Student: The target is kinesin light chain from Triparma: MSTASDYISEALIEKLRDLLKRMERALGEENVVTLWTLNSLGVQLNENKEFEEAKEVWERCLAGRMKVLGEDHKDTLGSLNILGAVYEGLKNYEKALEYYERALEGCERLLGKNHPETLGTVVNIAIIYKVQKDYEKAEELYQRALEGYEAQLGKYKKATKDCA

The starting nanobody, numbered sequentially along its chain, is: QVQLQESGGGLVQAGGSLRLSCAASGSTFGYFFLGWYRQAPGKEREFVAAIMRGGRTIYADSVKGRFTISRDNAKNTVYLQMNSLKPEDTAVYYCAVLGSFSLDELYWGQGTQVTVSS

Predicted structure:
């Protein structure tokens, strides 16, 4: 069942597939621009509800980013969080935790324990434990995230004051 | 790209109530909280309340017990129920969102004015 919005989304996906092929030929499959294009294709596939293909594209993107950028790179950590969310949506909580925990370890090393991306990953893990009815573990992680967000309030106040 | 639209502000007498709404449009894949900040004339923007992905809430001490944040995921809308309003609550109220795959900064709405008269 197709609408004008669906037609536009399909056309954009086709353009991204073509762009990806051109980037692969021009820059190689492991070039960071090629991988960025691959990630963008995953986003558009997911928005068009093509979830299995989005997953496959994002798995390929993660593998490339791991090889080229390493596990602690911000883009690789983003790919790990994306796949955590993908597997959470599929109700494969074991894989979701695997990806989220790898992302959390990298975010803590790279960004610190109170960085918003670190705290977001803590919340994602807490949600998995809540769904699995491990309420004690979930509460512990929620409390960590709440304390971390409170620690961030001064940082955001200072930044907005200087920019205003 | 997320767009936020606040509504529900207005003039109210002290002790009264208002309910603010924030409608989010665009993709919210990967966000981890929606919240409210406020800014009174001549003051810094300050945190009011947030609701995290998964439903957990946090409140500034100055509003705890008087304000309640809630979310309707089906409508991509967050609400702030403000009771027992005081003149000190007078401010522009901003909806904010932070996504786990986005920039370090909060995305802001345009704001809605709340004025509490004595």

Tutor: All structures and binding outcomes here are computed predictions, not measurements.

Student: What does the nanobody edit E105N do in CDR3?

Tutor: Predicted affinity is essentially unchanged, so the starting design remains the incumbent. E105 only grazes the target's Y156, so there may be little to lose, but the mutant has no reliable placement to show what asparagine does.

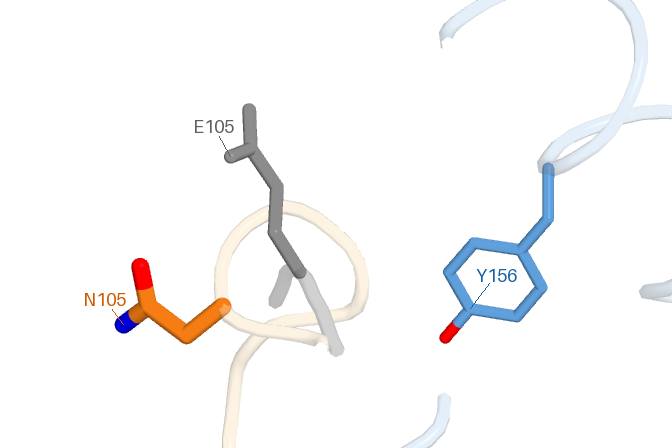
E105N is overlaid on the earlier pose, with the old side chain in gray, the new one in orange and target Y156 in blue. Only one of the repeated predictions is pictured each time, with dashes for its possible hydrogen bonds; the text follows the consensus of the predictions, so the two can differ.

Student: What about S27N in CDR1 with M52K in CDR2?

Tutor: Predicted affinity falls, and neither edit is kept. S27 brushes target E47, while M52 rests against target V123, L146 and Y149. The mutant's pose is uncertain. A charged lysine plausibly suits that hydrophobic patch poorly, though the two edits cannot be separated.

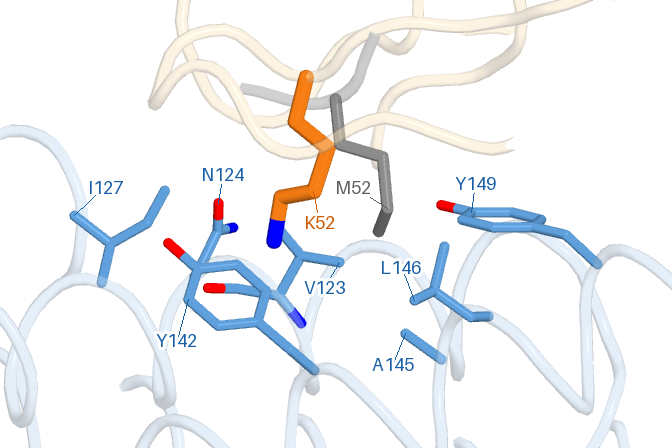
M52K is superimposed on the earlier pose near target V123, L146 and Y149.

Student: And S27D paired with G54K in CDR2?

Tutor: This mutant underperforms in silico and is dropped. G54 lies at the fringe of target I127, K130 and Y142. Lysine could crowd them or repel K130, and aspartate at 27 could repel target E47, but without a dependable pose these are guesses.

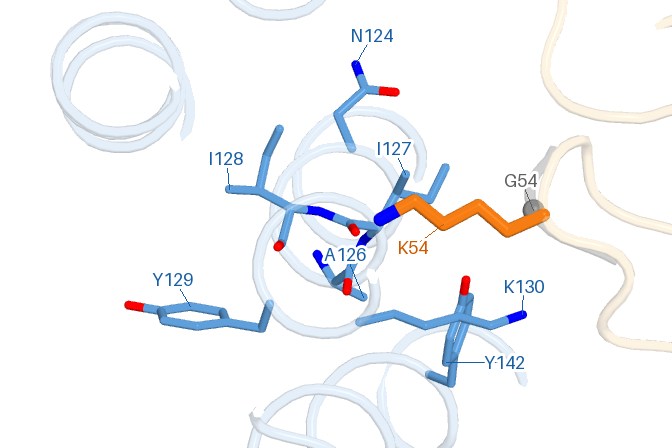
G54K is overlaid on the earlier pose beside target I127, K130 and Y142.

Student: How does G99R in CDR3 fare?

Tutor: Predicted affinity rises sharply, making this the incumbent. G99 has no steady contact, and arginine only just reaches target E117. However, the pose shifts: binder F32 now meets E117, and framework Y37 hydrogen-bonds to the backbone of target L153 and leans on target Y156. The gain may come from this repositioning, perhaps because replacing glycine restricts the loop, with some help from the opposite charges.

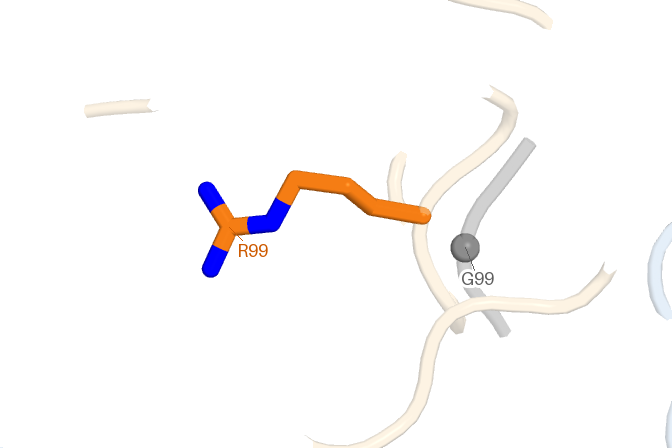
G99R is shown with no target residue close enough to draw.

Student: What happens with R53Y in CDR2 and L103D in CDR3?

Tutor: The pair is predicted to destabilize the complex severely, so the incumbent stays. R53 makes a salt bridge to target E88, a hydrogen bond to N124 and a packing contact with I127. L103 lies against target K74. The mutant cannot be placed reliably, but tyrosine cannot supply that salt bridge, and aspartate lacks leucine's nonpolar surface. Either loss could matter.

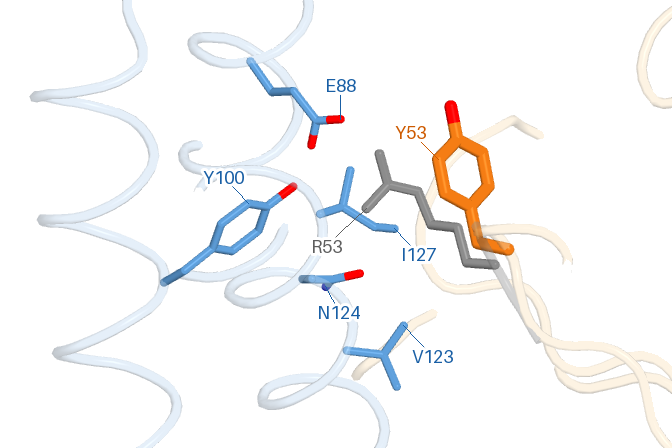
R53Y is superimposed on the earlier pose among target E88, N124 and I127.

Student: What does G54K do as the only edit to the incumbent?

Tutor: The modelled interaction gets weaker, so glycine stays. G54 skims target I127, whereas the mutant adopts a different pose, with lysine faintly touching target N81 and A85. That suggests the original arrangement accommodates a long, charged side chain poorly here.

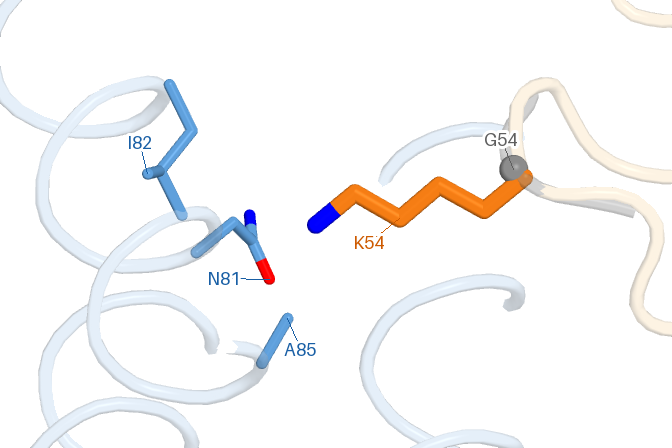
G54K appears near target N81, I82 and A85, with the old binder overlaid on the new pose.

Student: How about R99H and S102H, both in CDR3?

Tutor: They are strongly disfavored by the calculation and discarded. In the incumbent, R99 grazes target E117 and S102 has a backbone hydrogen bond with it. Two bulky, mostly neutral rings might distort this stretch of loop, though no trustworthy pose shows how.

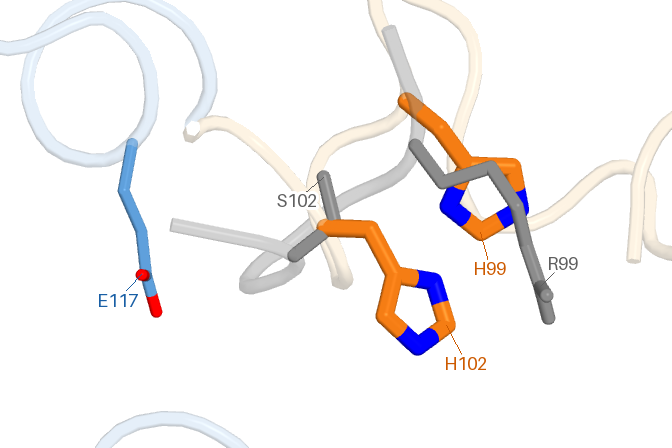
S102H and R99H are shown with target E117.

Student: And I58R in CDR2 together with F101L in CDR3?

Tutor: Predicted affinity falls steeply, and the incumbent stands. I58 sits against target L146, Y149, E150 and L153. F101 contacts target L77, G78, N81, C107 and E117, with a backbone hydrogen bond to E117. The new contacts are unresolved. Arginine on a largely hydrophobic patch is a reasonable suspect, but leucine may contribute.

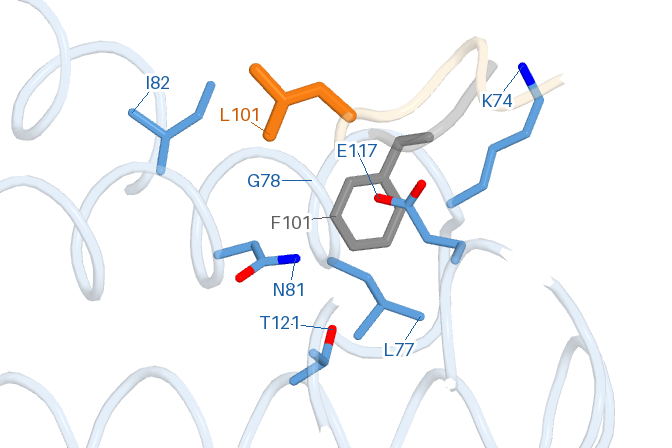
F101L is shown near target L77, G78, N81 and E117.

Student: What comes of G30S in CDR1 with L98F in CDR3?

Tutor: The mutant performs about equally in silico and is not adopted. Neither glycine nor serine at 30 holds a steady contact. L98 touches target P116 and phenylalanine adds E117, while binder F29 loses target I82. The gain and loss may cancel.

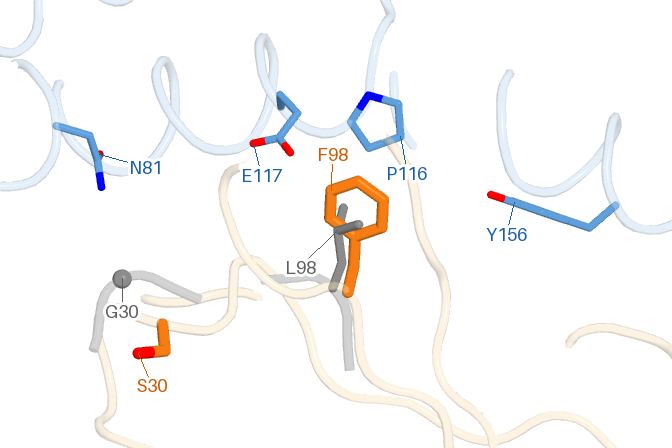
L98F and G30S appear with target N81, P116, E117 and Y156.

Student: What about F33I in CDR1 plus R99N?

Tutor: The calculation disfavors them, so both are left behind. F33 spans target Y149 and L153, but isoleucine reaches only Y149. N99 merely brushes target P116, E117 and G120. Binder Y37 trades packing on target Y156 for L153, while binder F29 and F32 lose target I82 and E117, respectively. Thinner packing could explain the result, with either edit responsible.

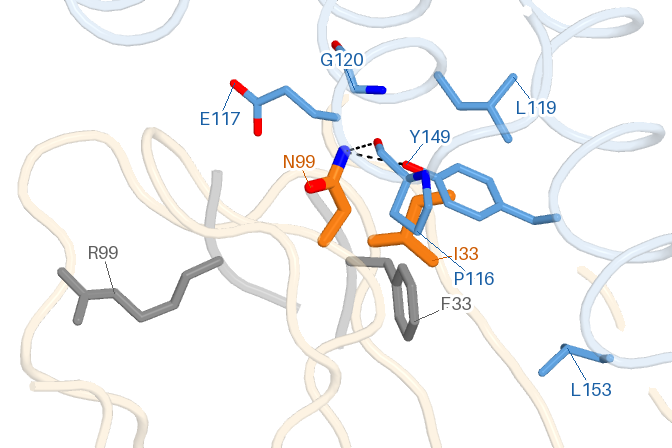
F33I and R99N are shown with target P116, E117, G120, Y149 and L153.

Student: How do M52Y and F101E fare together?

Tutor: The modelled interaction gets much weaker, and neither is retained. M52 nestles against target V123 and Y149, where tyrosine may be too bulky. Glutamate at 101 would replace the ring's packing with a negative charge near target E117. Both explanations are tentative, since the mutant has no settled pose.

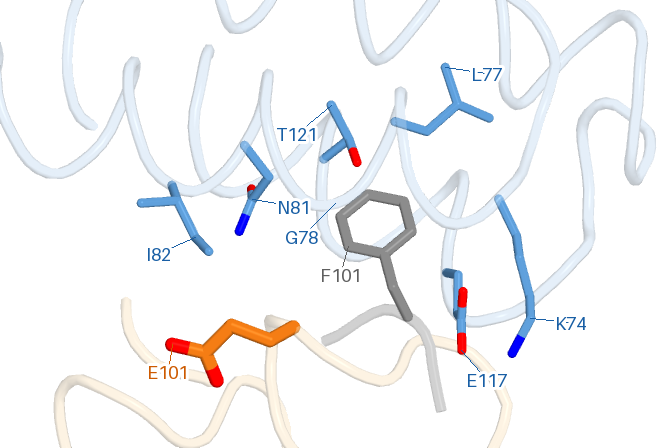
F101E is overlaid on the earlier pose near target L77, G78, N81 and E117.

Student: And F33L combined with E105N?

Tutor: These edits are predicted to stabilize the complex, and both enter the incumbent. Leucine preserves F33's contacts with target Y149 and L153, perhaps because its shape fits better than isoleucine's. E105 only grazes target K161, whereas N105 hydrogen-bonds to target T160. Binder M52 gains target A145, although binder D104 loses its hydrogen bond and packing with target H115. E105N alone is neutral in the starting design, but that different background cannot settle the credit here.

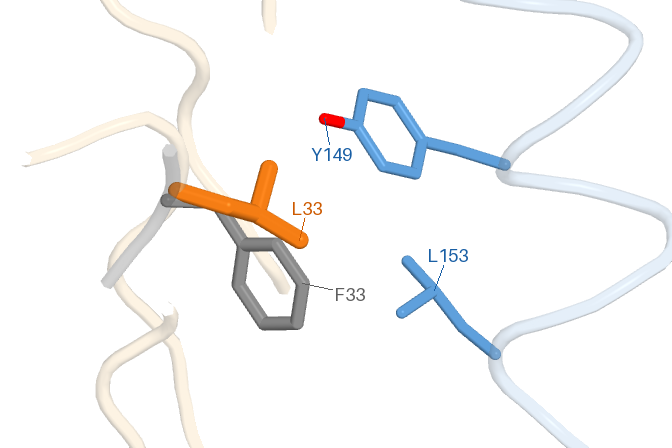
F33L is shown beside target Y149 and L153.

Student: What follows from F32L in CDR1 and L106D in CDR3?

Tutor: Predicted affinity falls, so the incumbent holds. F32 rests on target G120, while leucine only skims that area. D106 replaces packing on target Y156 with a hydrogen bond to it and a salt bridge to target K158. The pose shifts, separating binder L98 from target P116, and binder L103 from target K74 and L111. The new polar bonds apparently fail to repay the lost packing.

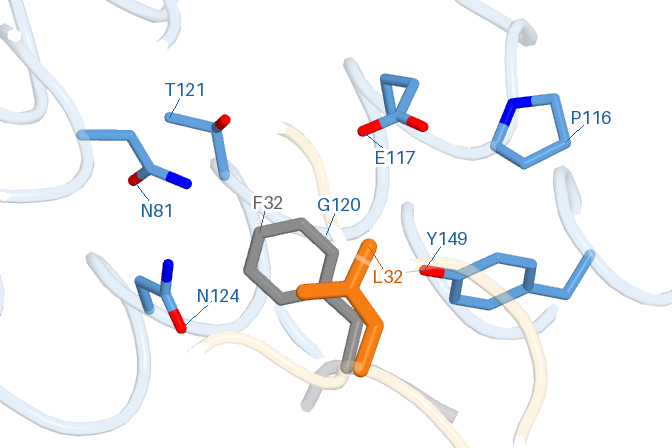
F32L appears among target P116, E117, G120 and Y149.

Student: What does I58L do?

Tutor: It underperforms in silico, and isoleucine stays. Leucine keeps target L146 and Y149 and adds E150, while framework W108 loses target K158. These contacts do not clearly explain the decline.

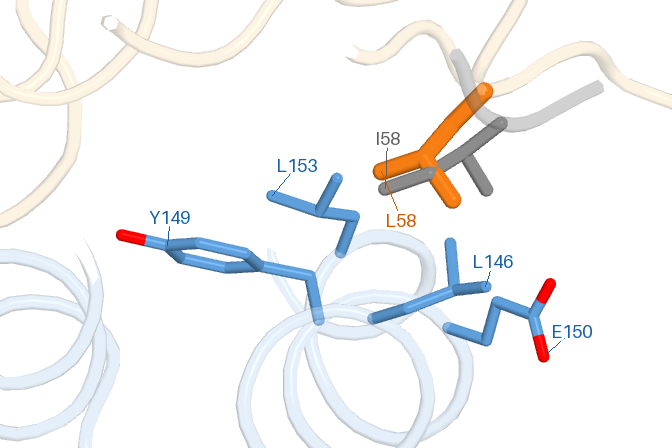
I58L is shown with target L146, Y149, E150 and L153.

Student: How about G30L with M52L?

Tutor: This mutant outperforms the incumbent in silico and replaces it. L30 reaches target I82, where glycine offers no steady contact. L52 keeps methionine's contacts with target L146 and Y149 but gives up A145. Elsewhere, binder S27 gains a hydrogen bond to target E47, and binder R56 and I58 gain packing on target L146 and E150, respectively. Added hydrophobic contact plausibly helps, though neither edit is isolated.

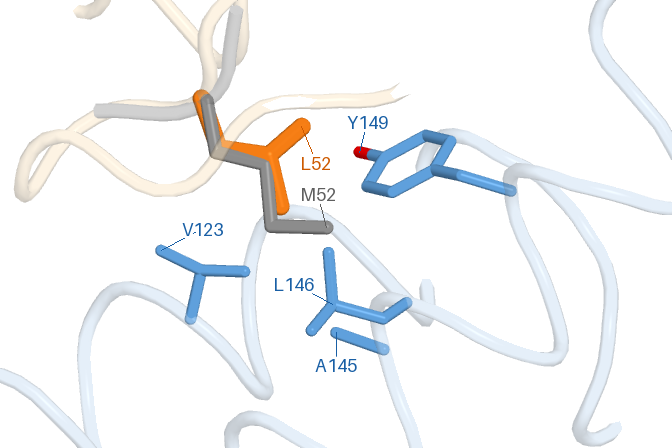
M52L appears beside target V123, A145, L146 and Y149.

Student: And F101G with D104G, both in CDR3?

Tutor: The modelled interaction gets stronger, and both are carried forward. G101 loses the ring's contact with target G78 but retains the backbone hydrogen bond to target E117. D104 has no steady partner, whereas G104 makes a backbone hydrogen bond to target Y156. Framework E44 loses its salt bridge to target K157. Glycine's flexibility may let the backbone settle more comfortably, and the ring at 101 appears dispensable in this combination.

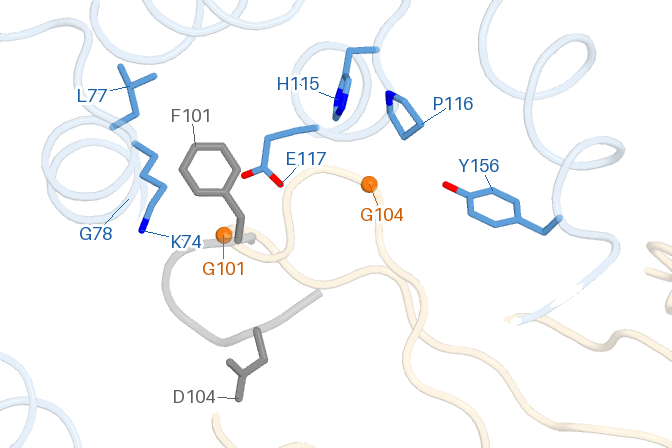
F101G and D104G are shown with target G78, E117 and Y156.

Student: Which design comes out best overall?

Tutor: This incumbent, carrying G30L, F33L, M52L, G99R, F101G, D104G and E105N. Its predicted affinity is far above the starting design's, and its interface is confidently modelled. Its sequence is: QVQLQESGGGLVQAGGSLRLSCAASGSTFLYFLLGWYRQAPGKEREFVAAILRGGRTIYADSVKGRFTISRDNAKNTVYLQMNSLKPEDTAVYYCAVLRSGSLGNLYWGQGTQVTVSS

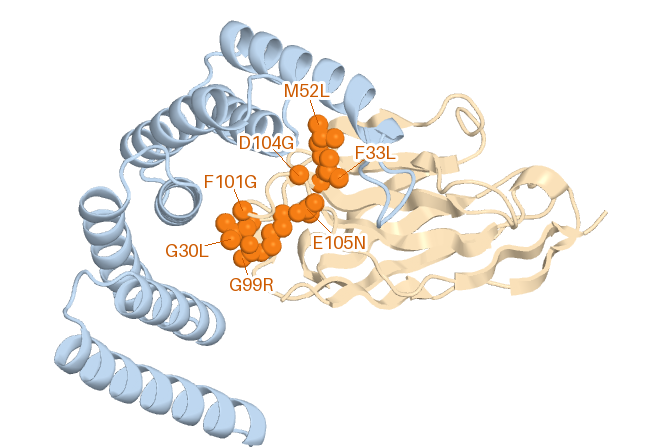
The whole final complex shows the target in pale blue, the binder in pale orange and the side chains that differ from the start as orange spheres.

Student: So what does this target want from a binder?

Tutor: The predictions favor hydrophobic cover for target L146, Y149 and L153, supplied by binder L33, L52, I58 and framework F47. Alongside, binder arginines 53 and 56 pair with target E88 and E139. Binder L30 covers target I82, the binder's aromatic F32 lies over target E117 and G120, and binder Y37, L106 and W108 gather around target Y156.

In CDR3, they favor arginine at 99, apparently for its effect on the pose, and retain leucines at 98 and 103 against target P116 and K74. Glycines at 101 and 104 are favored as a pair, with backbone hydrogen bonds to target E117 and Y156.

They discourage lysine at binder position 54 and leucine at 58. Mutants that put charges at packing positions 52, 58, 101, 103 or 106, or replace R53 or R99, also lose predicted affinity, although each carries a second edit that may share the blame.